# Designing an antibody against an Acinetobacter putative quinol monooxygenase

The target, a putative quinol monooxygenase from Acinetobacter: MSAVYLVVGLRAKPEKIDQVRSDLIEVVAPSRKESGCITYELFQDQNDPSLFIFYEHWASEKDQEHHHTFGPHIGFVAQTYL

The starting antibody Fv: VH: EVQLVESGGGLVKPGGSLKLSCTASGFTYDNDRQSWVRQTPEKRLEWVAFIIPIINKTYYPDTVKGRFTISRDNAENTLYLQMSSLKSEDTAIYYCARQFLISKFYWGLGTTLTVSS VL: DIQMTQSPSSLSASLGGRVTITCKASQDIHDALAWYQHKPGKGPRLLIHYADLLVPGIPSRFSGSGSGRDYSFSISNLEPEDVATYYCLQHYESFSFGAGTKLELK

The two are predicted to dock like this:
């Protein structure tokens, strides 16, 4: 069973950077509580504050798929502010 | 403001079919998690259908699997629940629910289905 | 399907008091347990998710705990606006609600 590593990049509209930061932070703690979550970190680029990155490490593909299905949802942020 | 309005409820005989609708207003987002939840006459809440449009997946509990189908019409900003082979146990108030974020979770007003001979 | 057993079915407590509600899952739900407040004429309001994470904007007098199959929810310093029905919801695999607990003030 192979571990899954993801680097997920997101770019906020300039006028929405603070809202995006706030909304993305909402999903960090709950994602870390999910079964199979080894690492779940949110970063904001120091030189380009519109750029956000999630670094994720899941114990298996099943765990990552479970997160995508039943875990915290960021689709609203992706469609509305990115 | 976000508003969800269900419609299409009514009286149906056992074995019958009915399609519920839920129209959203106040936003045009279509990638959120969407679901149907029912409240039984005993005041229990039961989830009956769940769709995640971004990964094109639908989920149902065993009690309704094979009988209920959730679907969307993005152009009409409308969520549907097609119900068939209805049983008396399906009698309930049916609500649609949409979750954009943990803190942004919305429920409709409900529409009543009665399954009786 | 995961069944949730919620107790008690009703509670009566005094202003300023403390109440505790429990939910037991039929299998391990890995902390994926939420608590909702439901008042007549309104949609349910999410208070706590993942067993103990307070939703932003919800007063800290609401709290949750538990793991595995066994979960608890408490309200301290009860206020008149806390009169409602409270439900647990497992969100680990699909969704299952508890039967609800009606809270009244003495």
């Amino acid at each position: 069973m192979s571990a899954v590593y993801l680097v997920v990049g997101l770019r906020a509209k300039p006028e929405k950077i603070d809202q995006v930061r706030s909304d993305l932070i909402e999903v960090v703690a709950p994602s870390r509580k999910e079964s199979g979550c080894i690492t779940y970190e949110l970063f904001q680029d120091q030189n380009d504050p519109s750029l956000f990155i999630f670094y994720e490490h899941w114990a298996s593909e099943k765990d990552q798929e479970h997160h995508h299905t039943f875990g915290p949802h960021i689709g609203f942020v992706a469609q509305t502010y990115l | 403001e976000v508003q969800l309005v269900e419609s299409g409820g009514g009286l149906v005989k056992p074995g019958g079919s009915l399609k519920l609708s839920c129209t959203a207003s106040g936003f045009t987002y279509d990638n959120d998690r969407q679901s149907w939840v029912r409240q039984t006459p005993e005041k229990r809440l039961e989830w009956v259908a769940f769709i995640i449009p971004i990964i094109n997946k639908t989920y149902y509990p065993d009690t309704v699997k094979g009988r209920f189908t959730i679907s969307r019409d993005n152009a009409e900003n409308t969520l549907y629940l097609q119900m068939s082979s209805l049983k008396s146990e399906d009698t309930a108030i049916y609500y649609c629910a949409r979750q954009f974020l943990i803190s942004k979770f919305y429920w409709g007003l409900g529409t009543t289905l009665t399954v009786s001979s | 399907d995961i069944q949730m057993t919620q107790s008690p079915s009703s509670l009566s407590a005094s202003l300023g008091g403390r109440v505790t509600i429990t939910c037991k899952a039929s299998q391990d739900i890995h902390d994926a347990l939420a608590w909702y407040q439901h008042k007549p004429g309104k949609g349910p309001r999410l208070l706590i998710h993942y067993a103990d994470l307070l939703v932003p904007g919800i007063p800290s007098r609401f709290s949750g705990s538990g793991s595995g199959r066994d979960y608890s929810f408490s309200i301290s310093n009860l206020e008149p606006e806390d009169v409602a029905t409270y439900y647990c919801l497992q969100h680990y695999e699909s969704f299952s609600f508890g039967a609800g607990t009606k809270l009244e003030l003495k």

Every structure and binding outcome here comes from a prediction model, and none has been measured. Residues are numbered sequentially along each chain.

The site spans two helical stretches of the target and their adjoining loops. One carries acidic Asp23 and Glu26, nonpolar Ala29 and Pro30, and then Lys33 and Glu34. The other runs from His66 through Thr69 and Phe70 into a loop containing Gly71, Pro72, His73 and Phe76. Initially, the light chain mainly covers the Pro30 and Lys33 patch, while the heavy chain gathers around Thr69, Phe70 and the loop. Each mutant is made from the running best and compared with it.

1. Light-chain aspartate 31 and leucine 53 both change to tryptophan, and computed binding goes down sharply. Asp31 formed a salt bridge with target Lys33, while Leu53 lay against target Ala29, Pro30 and Lys33. The model cannot place the mutant reliably, so its contacts are unknown. Two bulky rings may be too much for this patch.

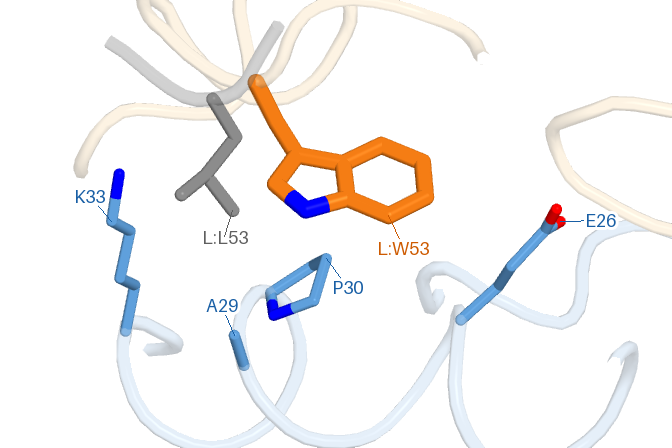
Light-chain leucine 53 to tryptophan near target Ala29, Pro30 and Lys33, with the old side chain gray, the new one orange and target residues blue. Here and below, any dashes link polar atoms that lie close in one sampled model; the discussion ignores those that don't recur across predictions.

2. Heavy-chain arginine 33 to asparagine, with light-chain tyrosine 50 to phenylalanine, ranks far worse. Arg33 hydrogen-bonded to the backbone of target Thr69 and Gly71, and Tyr50 covered target Pro30, Lys33 and Glu34. No dependable complex emerges. Asparagine probably lacks the reach for arginine's bonds, though the missing tyrosine hydroxyl could also matter.

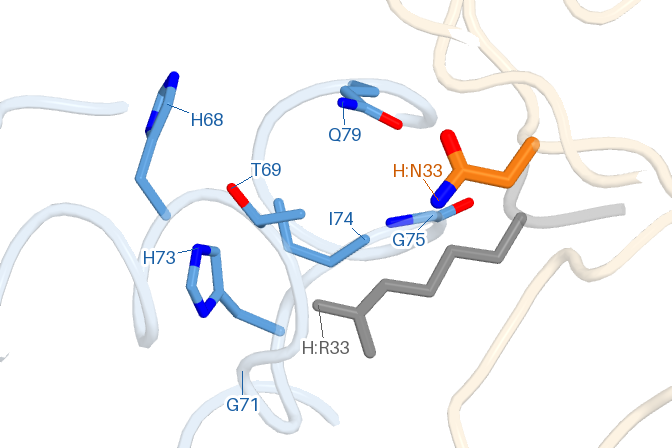
Heavy-chain arginine 33 to asparagine, with target Thr69, Gly71 and His73.

3. Heavy-chain isoleucine 55 to glycine and light-chain tyrosine 92 to histidine are predicted to be tolerated, with the ranking about level. Ile55 only brushed target His68 and Thr69, so there is little to lose. His92 gives up the tyrosine's packing against target His66 but keeps the hydrogen bond, which comes from the antibody's backbone. The starting design remains the running best.

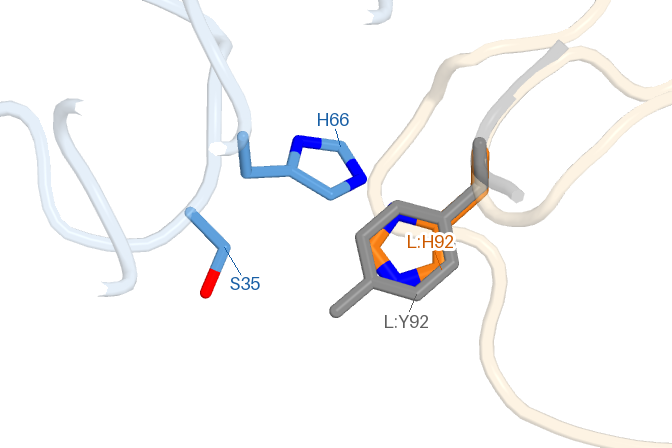
Light-chain tyrosine 92 to histidine, with target Ser35 and His66.

4. With light-chain aspartate 52 to alanine and light-chain tyrosine 92 to methionine, predicted affinity falls steeply. The mutant's placement is too uncertain to read. Alanine cannot keep Asp52's salt bridge to target Lys33, and methionine removes the ring beside target His66. Since position 92 has already accepted histidine, the lost charge is the likelier cause.

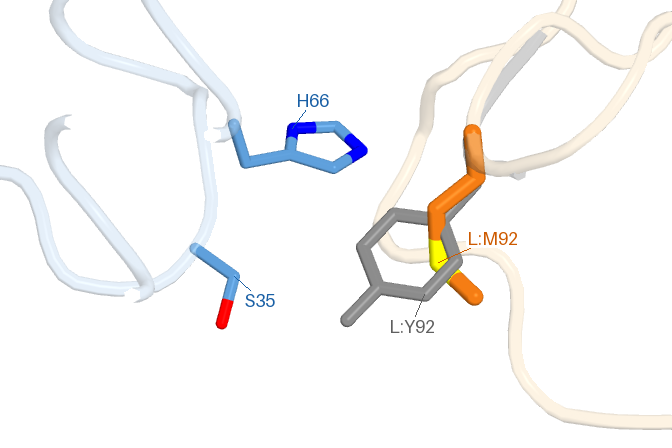
Light-chain tyrosine 92 to methionine, beside target Ser35 and His66.

5. Heavy-chain tyrosine 29 to tryptophan comes with light-chain tyrosine 50 to glutamine, and the modelled interface deteriorates. Trp29 loses the tyrosine's contact with target Gln79. Gln50 hydrogen-bonds to the backbone of target Pro30 but no longer lies against Glu34. Heavy-chain Arg33 also loses its bond to target Thr69, and the new contacts apparently do not compensate.

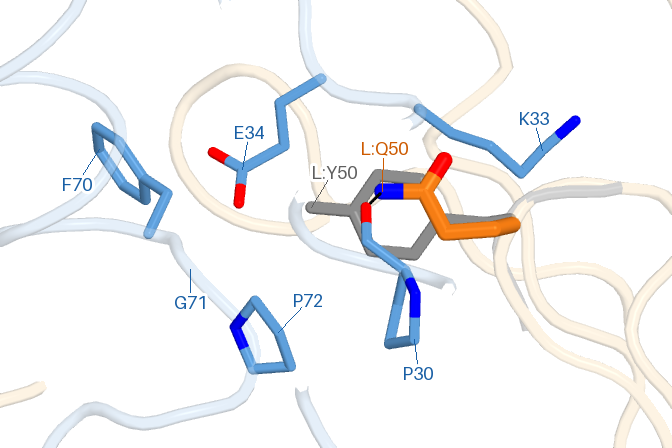
Light-chain tyrosine 50 to glutamine, with target Pro30, Lys33 and Glu34.

6. Changing heavy-chain leucine 101 and light-chain glutamate 93 to aspartate is predicted to be damaging. Leu101 rested against target Asp23 and Phe76, whereas Asp101 meets target Val27 and Pro72 in a shifted complex. A carboxylate probably suits these nonpolar neighbours poorly. Light-chain position 93 only grazes target Phe70 in either form.

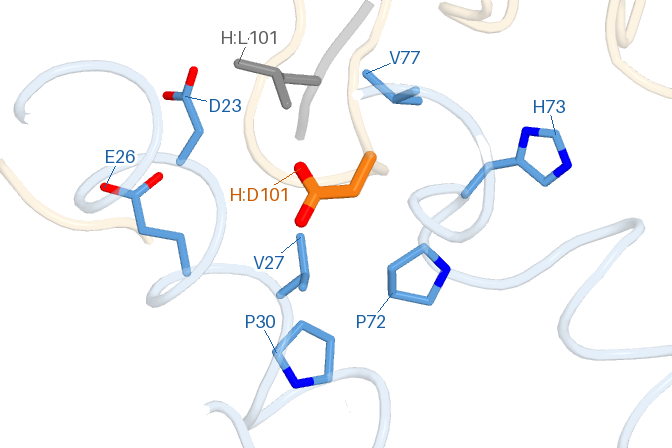
Heavy-chain leucine 101 to aspartate, with target Asp23, Val27 and Pro72.

7. Heavy-chain tyrosine 29 to phenylalanine and heavy-chain isoleucine 102 to alanine leave computed binding essentially unchanged. Phe29 lets go of target Gln79, while Ala102 keeps the contact with target Pro30 and adds Pro72. Position 102 seems not to need isoleucine's bulk. Neither mutation is carried forward.

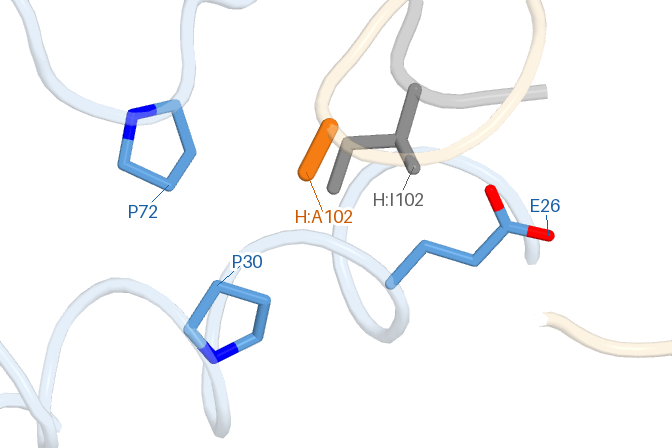
Heavy-chain isoleucine 102 to alanine, with target Glu26, Pro30 and Pro72.

8. The mutant with heavy-chain phenylalanine 100 to aspartate and light-chain aspartate 52 to glutamate ranks worse. Glu52 preserves the salt bridge to target Lys33. Asp100, however, abandons the ring contact with target Phe76 and only skims His73, making the loss of that nonpolar surface the more plausible explanation.

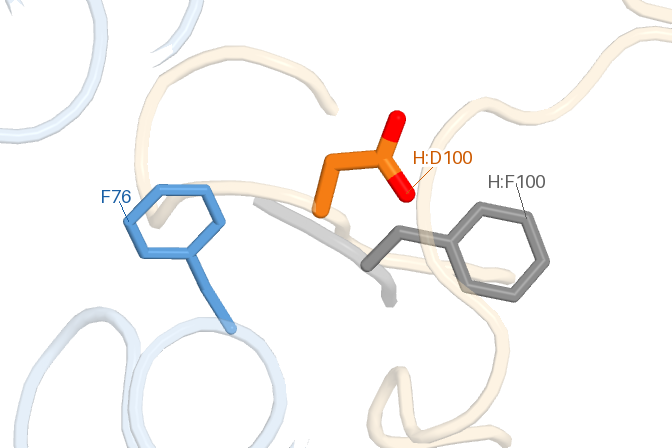
Heavy-chain phenylalanine 100 to aspartate, near target Phe76.

9. Heavy-chain isoleucine 52 to valine, paired with light-chain tyrosine 50 to lysine, sends computed binding far down. Val52 still touches target Thr69. Lys50 makes a backbone hydrogen bond to target Lys33 but leaves Pro30, and heavy-chain Arg33 slips off target Phe70. Losing a ring over the proline and placing a positive charge beside another lysine may both contribute.

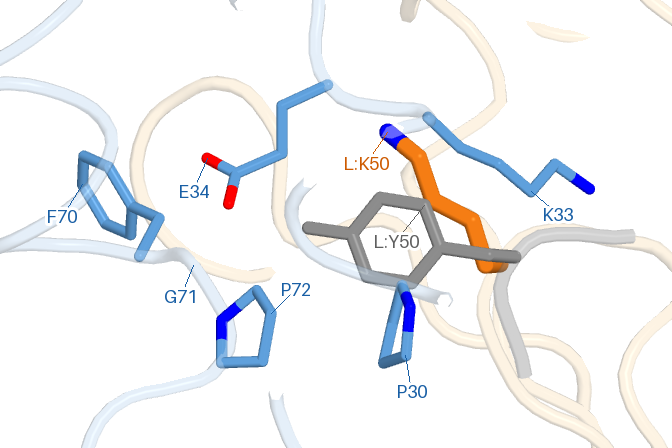
Light-chain tyrosine 50 to lysine, with target Pro30, Lys33 and Glu34.

10. Heavy-chain isoleucine 102 becomes threonine and light-chain aspartate 31 becomes phenylalanine, and predicted affinity rises. Thr102 sits against target Pro72 instead of Pro30. Phe31 trades a salt bridge for packing against target Lys33, whose long hydrocarbon stem can suit a ring. Elsewhere, heavy-chain Asn31 gains a backbone-to-backbone hydrogen bond with target Gly75. The credit cannot be divided, and both mutations enter the new running best.

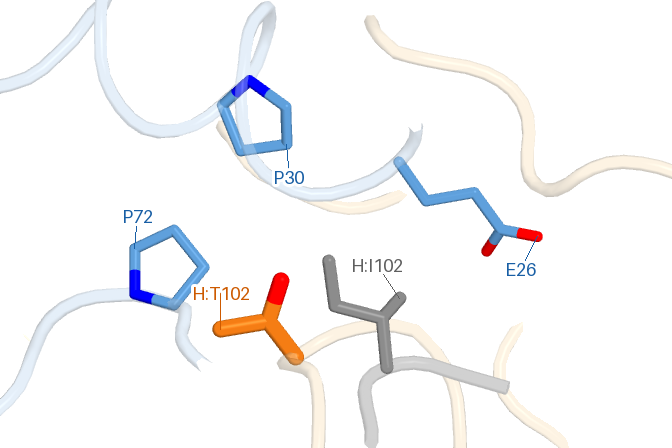
Heavy-chain isoleucine 102 to threonine, with target Glu26, Pro30 and Pro72.

11. With heavy-chain phenylalanine 100 to lysine and light-chain alanine 32 to tyrosine, the modelled interface deteriorates. Phe100, by now in only light contact with target Asp23, His73 and Ile74, gives way to a lysine whose backbone bonds to target Gly75. Tyr32 hydrogen-bonds to target Glu34 and His66, where alanine had no stable contact. Although light-chain Glu93 loses its packing, these contacts do not readily explain the decline.

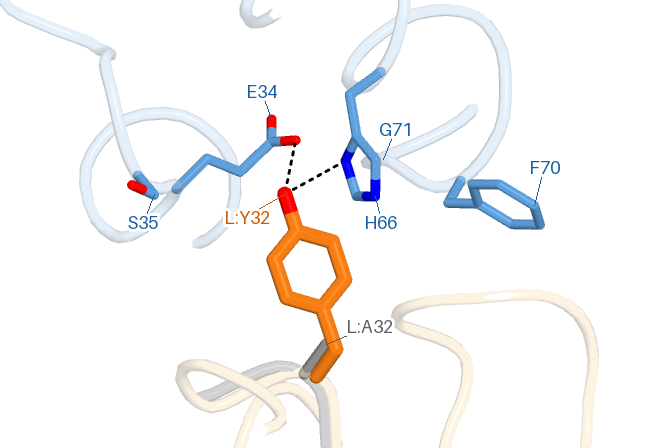
Light-chain alanine 32 to tyrosine, with target Glu34, His66 and Phe70.

12. Heavy-chain phenylalanine 100 to lysine, this time with light-chain tyrosine 92 to glycine, ranks worse. Lys100 again bonds through its backbone to target Gly75, but heavy-chain Asn31 loses its own bond there. Gly92 has no side chain to rest against target His66. The lysine is common to this mutant and the previous one, which casts suspicion on it.

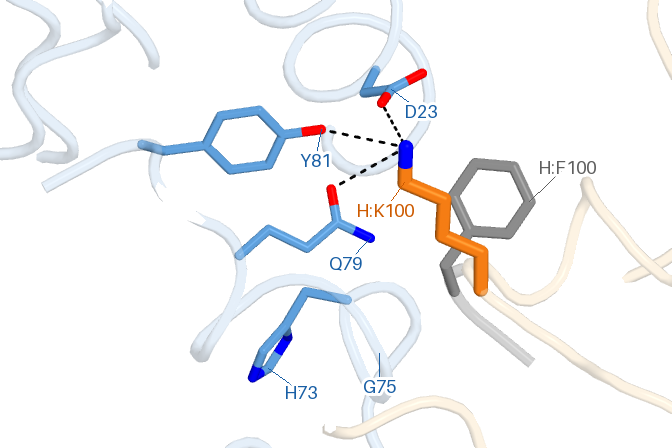
Heavy-chain phenylalanine 100 to lysine, with target Asp23, His73 and Gly75.

13. Heavy-chain isoleucine 54 to aspartate joins light-chain alanine 32 to tyrosine, and computed binding goes up. Neither old residue had a lasting target contact. Asp54 just reaches target His68, while Tyr32 both packs against and hydrogen-bonds to target Glu34 and His66, as a ring with a polar tip can. Heavy-chain Arg33 gains bonds to the side chain and backbone of target His68. Tyr32 makes the more visible contribution, but it is never tested alone. Both mutations are kept in the running best.

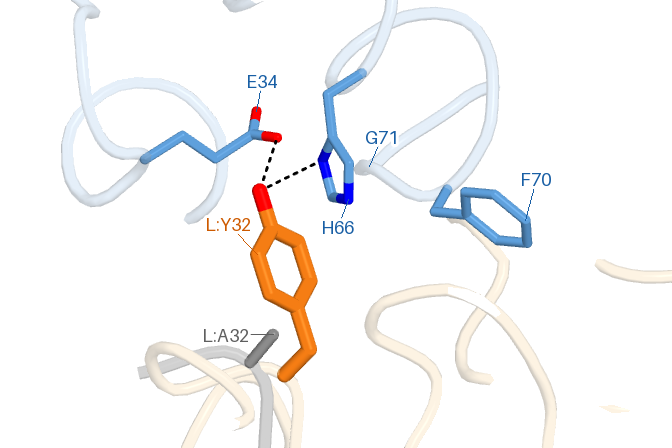
Light-chain alanine 32 to tyrosine, among target Glu34, His66, Phe70 and Gly71.

14. Heavy-chain tyrosine 29 to serine and heavy-chain phenylalanine 100 to tyrosine are predicted to be severely damaging. In the running best, Tyr29 hydrogen-bonds to target Asp23 and lies along Ile74, Gly75 and Phe76, while Phe100 meets target Asp23, Glu26 and Ile74. The antibody now shifts, leaving Ser29 at target Phe76 and Gln79, and Tyr100 at Phe76. The two original rings probably help hold it in position.

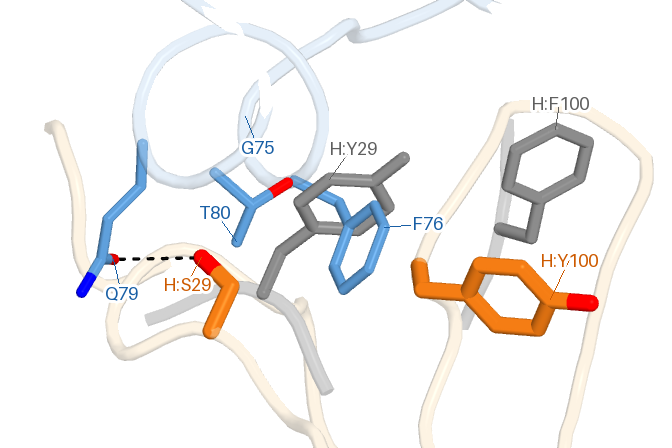
Heavy-chain tyrosine 29 to serine and phenylalanine 100 to tyrosine near target Phe76 and Gln79, with the old antibody laid onto the new pose.

15. Predicted affinity falls a long way with heavy-chain phenylalanine 100 to aspartate and light-chain tyrosine 50 to phenylalanine. Phe50 keeps the tyrosine's contacts with target Pro30, Lys33 and Pro72. Asp100 loses target Asp23, Glu26 and Ile74, and the complex shifts, drawing heavy-chain Tyr29 off the target loop. This points toward position 100, where aspartate removes the ring and brings negative charge to an acidic patch.

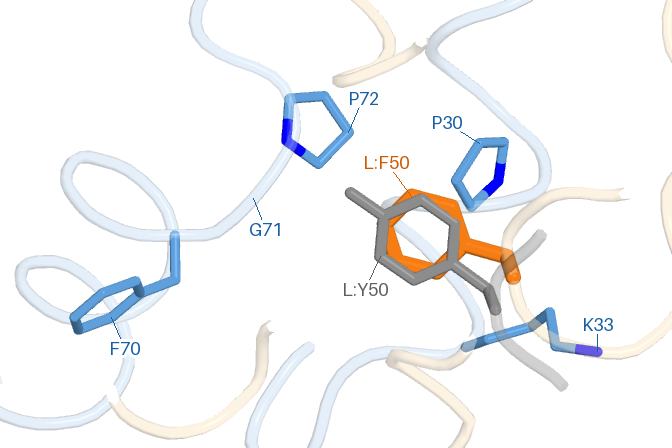
Light-chain tyrosine 50 to phenylalanine, with target Pro30, Lys33 and Pro72.

16. Heavy-chain phenylalanine 100 to isoleucine, together with light-chain tyrosine 50 to methionine, ranks much worse. Ile100 makes a backbone bond to target Gly75 but none of the ring's packing contacts. Met50 stays with target Pro30 and Lys33 while losing Pro72. Both replacements are hydrophobic, so shape seems to matter at one or both positions.

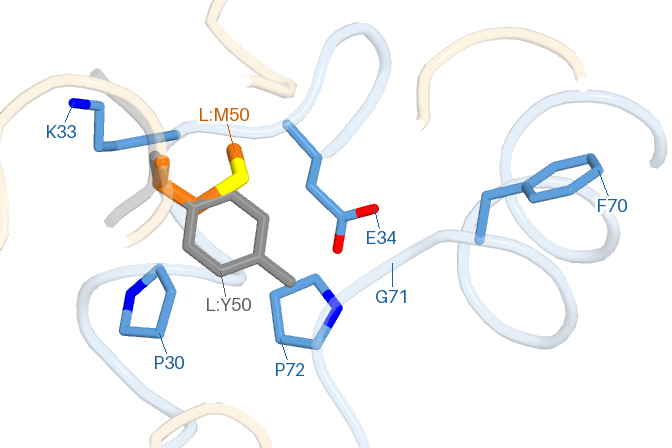
Light-chain tyrosine 50 to methionine, near target Pro30, Lys33 and Pro72.

17. When heavy-chain phenylalanine 100 changes to asparagine and light-chain phenylalanine 31 to tryptophan, the modelled interface deteriorates badly. Trp31 rests on target Lys33 as phenylalanine did. Asn100 finds no lasting partner, and heavy-chain Tyr29 comes away from target Ile74, Gly75 and Phe76. The contacts implicate position 100, although the larger light-chain ring is not cleared.

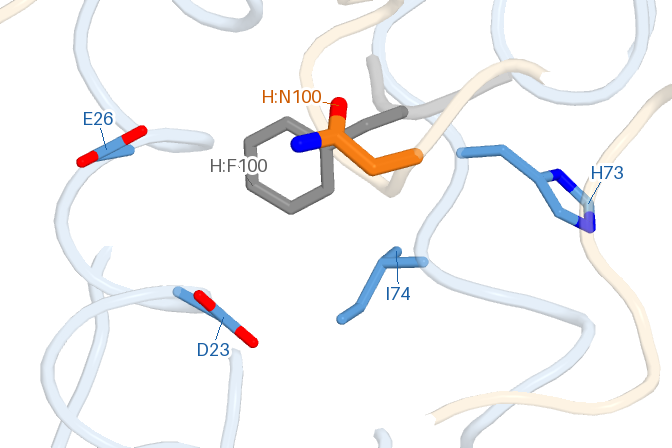
Heavy-chain phenylalanine 100 to asparagine, with target Asp23, Glu26 and Ile74.

18. Heavy-chain threonine 102 to methionine and light-chain tyrosine 32 to glutamate bring computed binding down heavily. Thr102 touched target Phe70 and hydrogen-bonded to the backbone of Gly71, whereas Met102 lacks the hydroxyl and meets target Pro72 instead. Glu32 still bonds to target His66 but sits close to Glu34, where like charges probably repel. The complex shifts, and heavy-chain Tyr29 loses target Asp23.

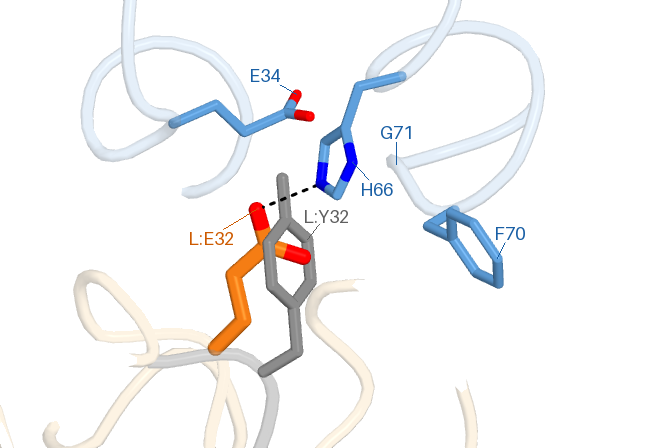
Light-chain tyrosine 32 to glutamate, with target Glu34 and His66.

The best design overall is mutant 13, which ranks far better than the start and has a confidently predicted interface. It carries heavy-chain Asp54 and Thr102 and light-chain Phe31 and Tyr32.

Its sequence: VH: EVQLVESGGGLVKPGGSLKLSCTASGFTYDNDRQSWVRQTPEKRLEWVAFIIPDINKTYYPDTVKGRFTISRDNAENTLYLQMSSLKSEDTAIYYCARQFLTSKFYWGLGTTLTVSS VL: DIQMTQSPSSLSASLGGRVTITCKASQDIHFYLAWYQHKPGKGPRLLIHYADLLVPGIPSRFSGSGSGRDYSFSISNLEPEDVATYYCLQHYESFSFGAGTKLELK

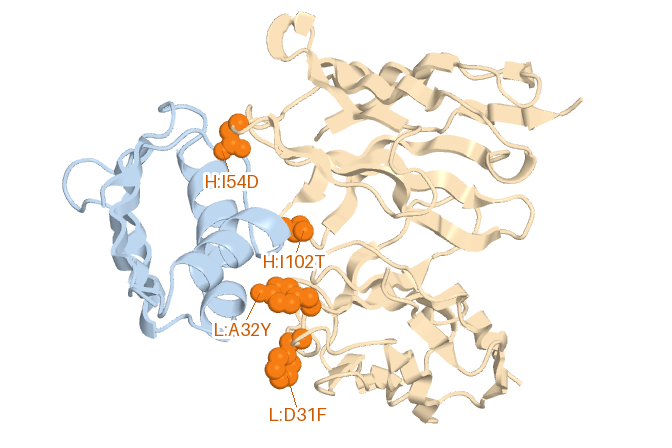
The final complex, with the target pale blue, the antibody pale orange and the side chains that differ from the start as orange spheres.

So what does this target want? Mutations always came in pairs, so preferences at single positions are inferences. On the heavy chain, the predictions favor aromatic Tyr29 and Phe100 between target Asp23 and the Ile74 loop, with nonpolar Leu101 alongside. They also favor long Arg33 for hydrogen bonds around target His68, and small, polar Thr102 by the Gly71 backbone. On the light chain, they favor surrounding target Pro30 and Lys33 with Tyr50, Leu53, Phe31 and an acid at position 52, while Tyr32 spans target Glu34 and His66. Heavy-chain position 55 and light-chain position 92 appear to allow some variation.

The predictions argue against replacing heavy-chain Phe100 or light-chain Tyr50, since every mutant that does so ranks worse. They also discourage shortening heavy-chain Arg33, removing the charge at light-chain position 52, crowding the target's Lys33 patch with tryptophans, and placing acids at heavy-chain position 101 or beside target Glu34.